# Substitutions in a minibinder designed against a YigZ family protein

The target was a YigZ family protein from Bacillota, and the sequence used may represent one domain of it.

Target sequence: MSADLPPGAVPAPGPDAPPAYRTVARPAEAELVIKRSRFIGAVWPVTTREEAEARIAERTALHARATHNVPAYRVGLGFLVESCSDGGEPAGTAGRPALGVLQKEDLRGVALVVTRYFGGTLLGAAGLVRAYTDAAVAAIRAAGVVEMQLCQRLDVEVPYALLGKVQYLLHAHAVHTGEPQYGASVVLPAWLPAGRARTVAGEVTEWTSGQARVDPGPYAYLPREPVGRAGA

Starting design, an 84-residue minibinder: SSEEEKEEKLEFIDKLMDGMDDPEDQFEDPEDILDLIDVLQYYGILNDETAAELRAAAEEAAAAGKKPTHDEVRTALKEGVERQ

A model of the two together, with the target as the first chain:
Amino acid sequence: MSADLPPGAVPAPGPDAPPAYRTVARPAEAELVIKRSRFIGAVWPVTTREEAEARIAERTALHARATHNVPAYRVGLGFLVESCSDGGEPAGTAGRPALGVLQKEDLRGVALVVTRYFGGTLLGAAGLVRAYTDAAVAAIRAAGVVEMQLCQRLDVEVPYALLGKVQYLLHAHAVHTGEPQYGASVVLPAWLPAGRARTVAGEVTEWTSGQARVDPGPYAYLPREPVGRAGA
Amino acid sequence: SSEEEKEEKLEFIDKLMDGMDDPEDQFEDPEDILDLIDVLQYYGILNDETAAELRAAAEEAAAAGKKPTHDEVRTALKEGVERQ
Repeated sequence: MSADLPPGAVPAPGPDAPPAYRTVARPAEAELVIKRSRFIGAVWPVTTREEAEARIAERTALHARATHNVPAYRVGLGFLVESCSDGGEPAGTAGRPALGVLQKEDLRGVALVVTRYFGGTLLGAAGLVRAYTDAAVAAIRAAGVVEMQLCQRLDVEVPYALLGKVQYLLHAHAVHTGEPQYGASVVLPAWLPAGRARTVAGEVTEWTSGQARVDPGPYAYLPREPVGRAGA
Repeated sequence: SSEEEKEEKLEFIDKLMDGMDDPEDQFEDPEDILDLIDVLQYYGILNDETAAELRAAAEEAAAAGKKPTHDEVRTALKEGVERQ
């Protein structure tokens, strides 16, 4: 069974993965009207190329009657995959501007579509570049940007007599704690910053005089400042 | 390096404008020139001071009824980068 991932977490390959990356915090969209045309930017956090392409296809189908649907994405932490298309606009006027915003803002794990409904007033090439740039920026601002930090899961098994002591220690250091698993002993799942996991494991062992068992688990990226709602 | 960064900025301008019409074509709408300046400022190709100077020059040309060619605008943008 895969480990229960905290809200917003993204699986990571291991300890040598990049320590952090930037992405959009949530799906969002924004609309601009420029010379009577509607430009609707939409962004999603995505994990894989396949997910990015699926979001883009779904969005393009939603706006199948639009004059243009201009996709861009950047995915991958080690091996970066970037893609864009002009969606029927003149070469270089739409796709590259949209992808360029993702590059300028150093965003990864992001898919973007800018949809245009032509409004009857032509835009020159410079105006198109500006419009697609502005629409991408607006969508990203609506989504918000978050930094994802590399964390490691620890599963800490303790006798019931030591449960409170170990919970206190883990709560002081963990980015996220999972639900305790009650059995003959208690298993406490926790996610810690990757650079601190070994140290905390040692502290648990010392505080429990070796009575706790600490099993290191997989790595994942968690939001450094959770994208959860202070007031939704 | 500083010289390497400058070459990248000049190349950015060339790539952006190479997708446009014939170099001898004129910018009929002065708003298009302002849009170019704004995009280049967003990407950090033009700093705020240079962008303001080039905007002022474009507005002055428009008030005088001048319609610069694409090549003239490209040259002015590149000269702005060189002055930074």

The site comprised two helical stretches of the target, Arg96 to Glu105 and Ala125 to Val137, together with loop residues Lys35 and Ala91 to Thr93. All structures and outcomes here were computed rather than measured, and experiments might disagree with them. Each round made one substitution in the binder and compared it with the reference, the best design up to that point.

## Helices 2 and 4 of the binder

In round 1, the predicted affinity of the Y43D variant declined sharply. Binder Tyr43, in helix 2, had rested against target Gly100 and Lys104 and hydrogen-bonded to the backbone of Val101. The variant could not be placed reliably on the target, suggesting that a short, charged side chain could not replace the ring, even with a lysine nearby.

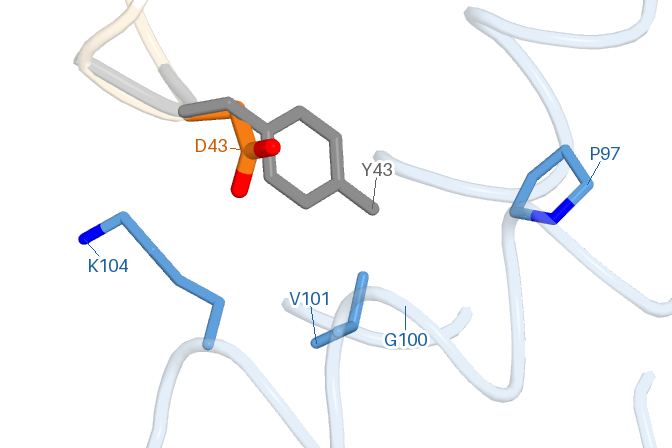
Y43D, overlaid on the earlier pose, with the old side chain in gray, the new one in orange, and target Pro97, Gly100, Val101 and Lys104 in blue. Throughout, dashed lines are the polar contacts of just the one model drawn; the text goes by what most predictions agree on, which may be fewer bonds.

When introduced in round 2, L77F improved predicted binding and was carried forward. Neither leucine nor phenylalanine at this helix 4 position made lasting contact with the target, although binder Asp32 now touched target Ala126. The larger residue may have altered packing within the binder, but its contacts did not explain the gain.

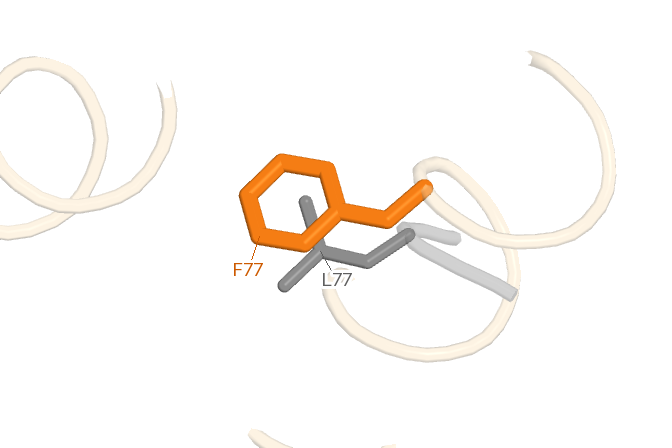
L77F, with no target residue near enough to be drawn.

In round 3, the D35F variant was predicted to bind much less strongly than the reference. Binder Asp35, in helix 2, had lain against target Arg130 and formed a salt bridge with it. Phenylalanine gave no dependable pose, plausibly because a bulky, neutral ring could not balance the arginine's charge.

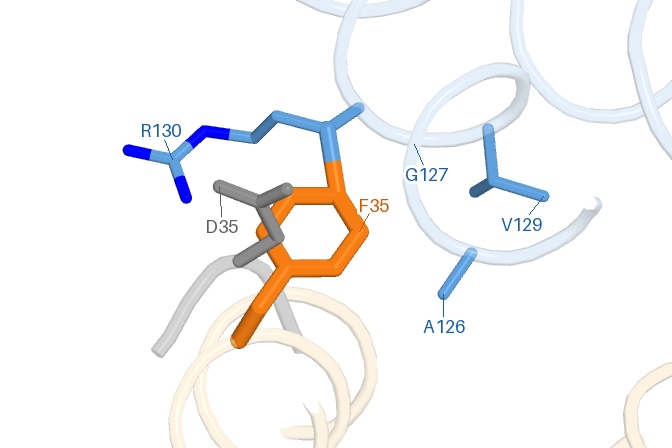
D35F beside target Ala126, Gly127, Val129 and Arg130.

The modelled effect of V39D in round 4 was a large reduction in binding. Binder Val39, a turn further along helix 2, had packed against target Val129 and Arg130, whereas the variant had no well-defined bound position. Although aspartate can pair with arginine, the cost of burying a charge beside Val129 probably outweighed any attraction.

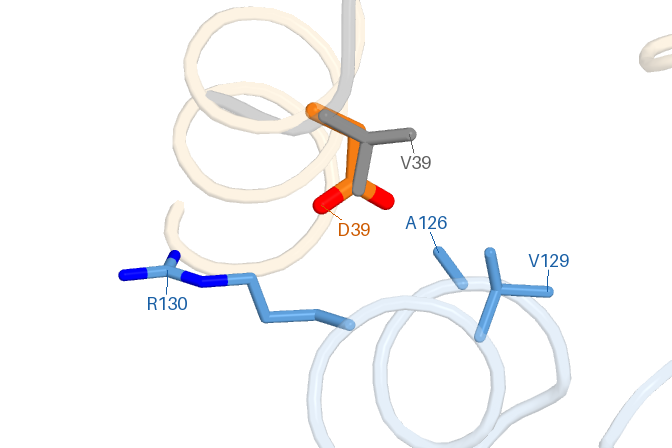
V39D, overlaid on the earlier pose, beside target Ala126, Val129 and Arg130.

For E31R in round 5, the prediction was far weaker binding. Binder Glu31, in helix 2, had formed a salt bridge with target Lys35, which the arginine only grazed. The reversal removed a favorable charge pair, but the contacts alone did not account for so large a decline.

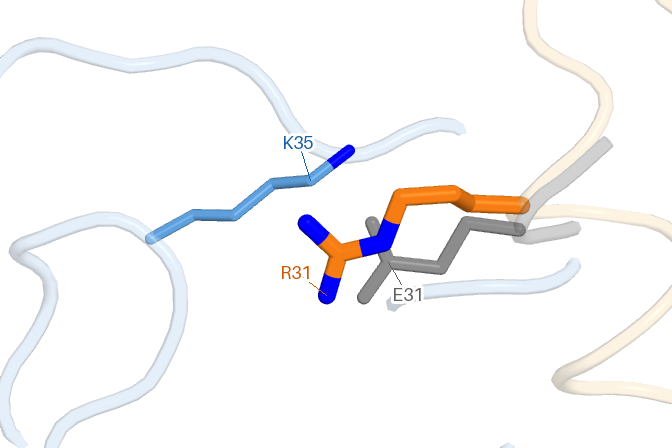
E31R beside target Lys35.

## The aromatic pair in helix 2

For the Y43F variant in round 6, computed affinity improved, and it became the reference. Removing the hydroxyl gave up the hydrogen bond to the target's Val101 backbone, but the ring kept Gly100 and Lys104 and now also packed against Val101 and Thr133. Elsewhere, binder Leu16 regained a contact with target Val129 seen in the starting design, while the Glu31 salt bridge to target Lys35 lapsed. Nonpolar packing at position 43 appeared to matter more than the hydrogen bond.

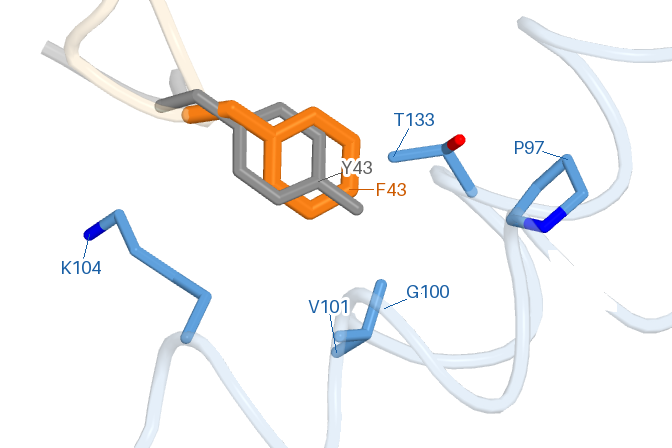
Y43F beside target Pro97, Gly100, Val101, Lys104 and Thr133.

In round 7, Y42A severely impaired predicted binding. Binder Tyr42 had spanned target Val101, Lys104, Thr133 and Val137, with a hydrogen bond to Glu105 and a backbone hydrogen bond involving Lys104. Alanine left the complex without a reliable arrangement. Tyr42 thus seemed to be an anchor, though the ring and hydroxyl were removed together and their contributions could not be separated.

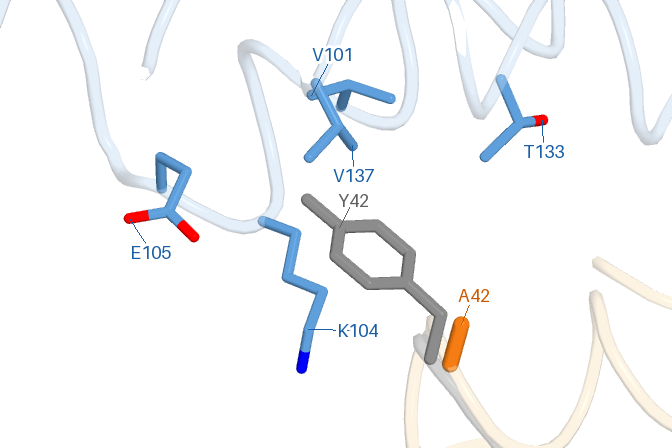
Y42A beside target Val101, Lys104, Glu105, Thr133 and Val137.

## The loop after helix 1 and the face of helix 2

The G19P variant of round 8 was expected to bind more strongly than the reference, and replaced it. Binder Gly19, in the loop after helix 1, had only brushed target Ala91, whereas proline nestled against Gly92 and Thr93. Target Arg96 also gained a backbone hydrogen bond with binder Lys15 and a salt bridge with binder Asp18. Proline restricts the backbone and adds nonpolar surface, so it may have both filled a gap and positioned its neighbors.

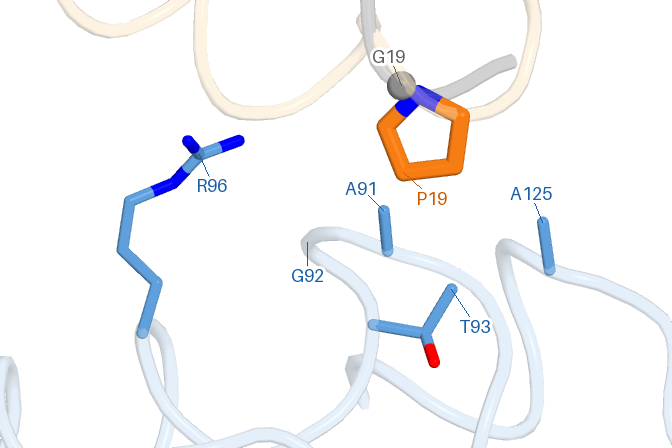
G19P beside target Ala91, Gly92, Thr93, Arg96 and Ala125.

In round 9, the computed effect of E31K was neutral, and it was not adopted. Binder Glu31 had resumed its salt bridge with target Lys35 in the reference; lysine lost that pairing and lay near the like charge of target Arg130. The bridge therefore seemed dispensable. The contacts did not explain why arginine had fared so much worse, although that variant had been made in an earlier design.

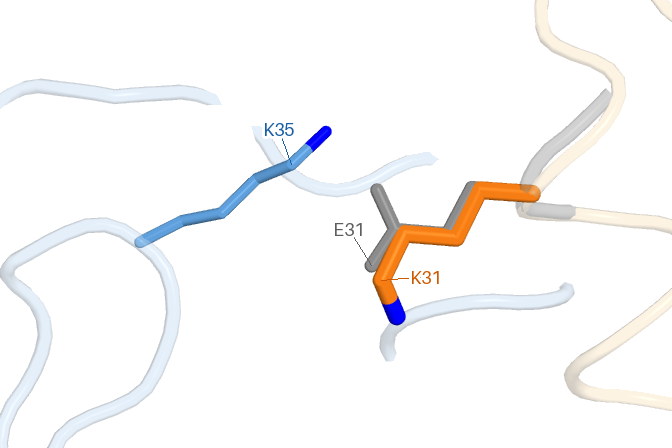
E31K beside target Lys35.

F43E, in round 10, was predicted to bind far more weakly. The packing of binder Phe43 against target Gly100, Val101, Lys104 and Thr133 gave way to an uncertain pose. Like aspartate, the longer glutamate appeared ill suited to this largely uncharged surface.

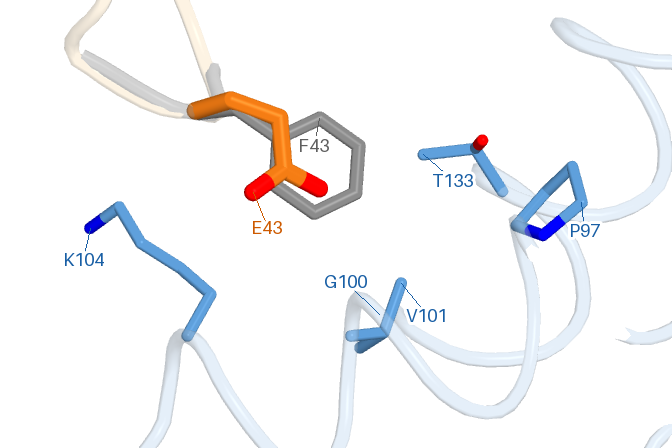
F43E, overlaid on the earlier pose, beside target Pro97, Gly100, Val101, Lys104 and Thr133.

For the F43A variant in round 11, modelled affinity fell steeply. Alanine removed the ring from the same target patch, and again no credible pose emerged. Since alanine is neutral, unwanted charge could not be the whole explanation at position 43, which seemed to need a large side chain as well.

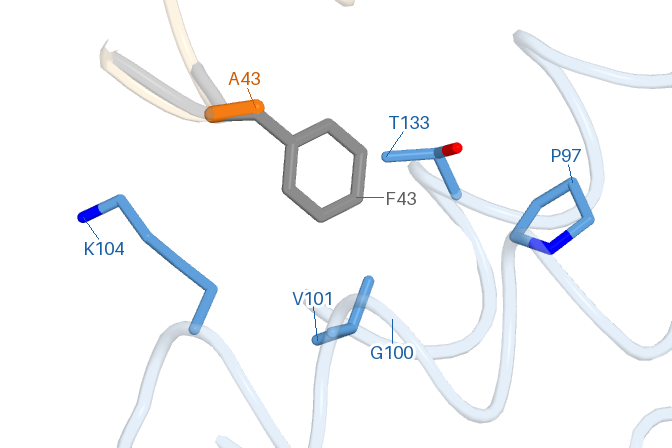
F43A, overlaid on the earlier pose, beside target Pro97, Gly100, Val101, Lys104 and Thr133.

## Helix 1, the adjoining loop and the contact with target Arg130

When introduced in round 12, E8K had no appreciable effect on predicted binding and was not retained. This helix 1 position had no persistent target contact as either glutamate or lysine, which probably explained its tolerance of a charge reversal.

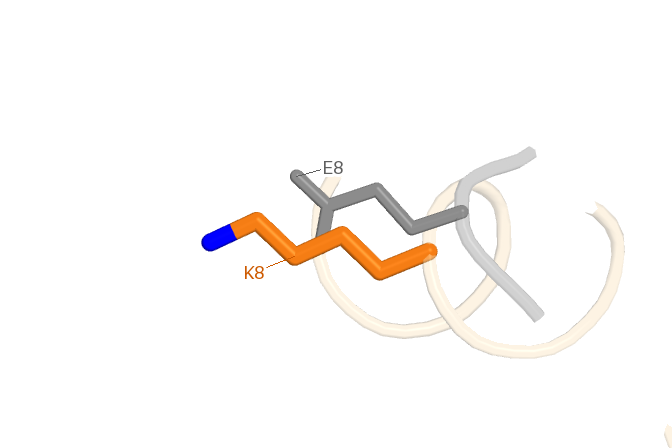
E8K, with no target residue near enough to be drawn.

In round 13, the M20Q variant was expected to bind much less strongly than the reference. Binder Met20, in the loop, had covered target Ala125 and Ala126, but glutamine kept no stable contact. Binder Pro19 also came away from target Gly92 and Thr93, and the Asp18 salt bridge to target Arg96 disappeared. Glutamine is similar to methionine in size but polar, so hydrophobic contact with the alanines probably held this whole segment in place.

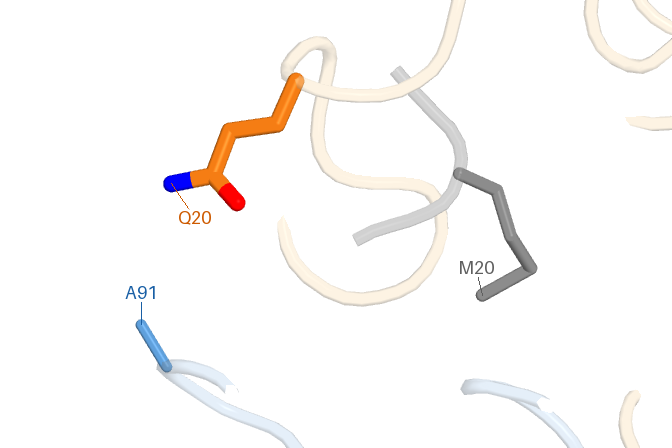
M20Q beside target Ala91, with the old binder overlaid on the new pose.

The predicted effect of P19M in round 14 was neutral, and proline stayed. Methionine preserved the loop's packing on target Gly92 and Thr93 and also reached Val129, but the hydrogen bond and salt bridge from binder Lys15 and Asp18 to target Arg96 were lost. Added nonpolar contact may have offset the loss of these polar interactions.

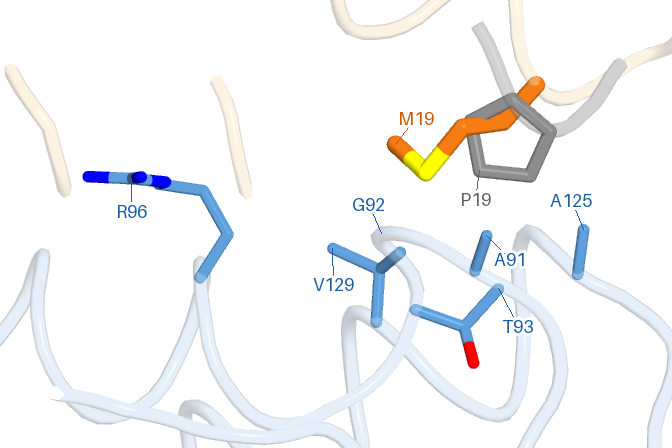
P19M beside target Ala91, Gly92, Thr93, Arg96, Ala125 and Val129.

For D35Y in round 15, the prediction was weaker binding. Tyrosine at this helix 2 position lay across target Ala126, Gly127 and Arg130 but lacked the aspartate's salt bridge. The decline was milder than with phenylalanine in an earlier reference, yet both results suggested that aromatic packing did not compensate for the charge pair.

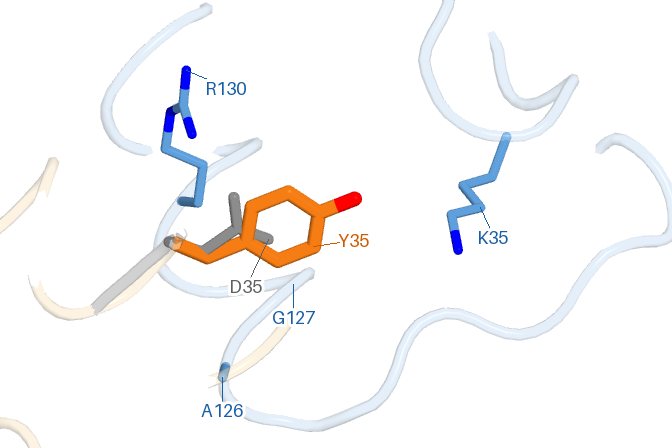
D35Y beside target Lys35, Ala126, Gly127 and Arg130.

## The resulting complex

The best design overall combined L77F, Y43F and G19P. It was predicted to bind far better than the starting design, with a confidently modelled interface.

Final design: SSEEEKEEKLEFIDKLMDPMDDPEDQFEDPEDILDLIDVLQYFGILNDETAAELRAAAEEAAAAGKKPTHDEVRTAFKEGVERQ

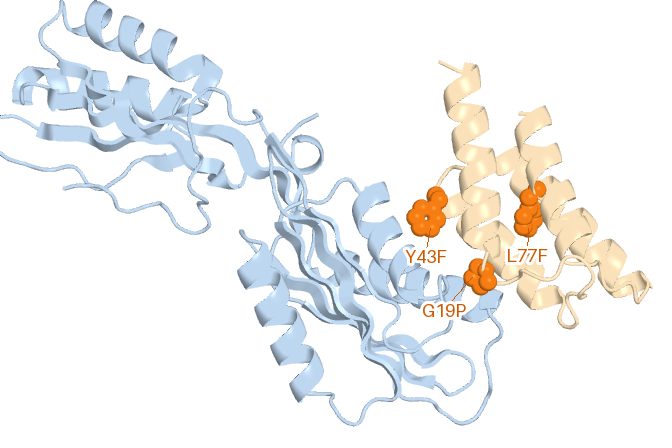
The final complex, with the target in pale blue, the binder in pale orange and side chains that differ from the start as orange spheres.

## What the target wants from a binder

The predictions favored adjacent aromatic residues on binder helix 2: Tyr42, reaching across target Val101 and Val137 to Glu105, and Phe43, against target Gly100, Val101, Lys104 and Thr133. They also favored nonpolar side chains at binder position 39, against target Val129, and position 20, over target Ala125 and Ala126. Proline or methionine suited binder position 19, beside target Gly92 and Thr93.

Among the charged contacts, the predictions favored an acid at binder position 35 facing target Arg130. Binder Asp38 paired with the same arginine and Asp18 with target Arg96, though neither was substituted. Binder Phe77 was preferred for reasons the interface did not reveal.

The changes to avoid in the binder were alanine at 42 or 43, acids at 39 or 43, glutamine at 20, aromatic rings at 35 and arginine at 31. Lysine at 8 or 31 was tolerated but brought no predicted gain.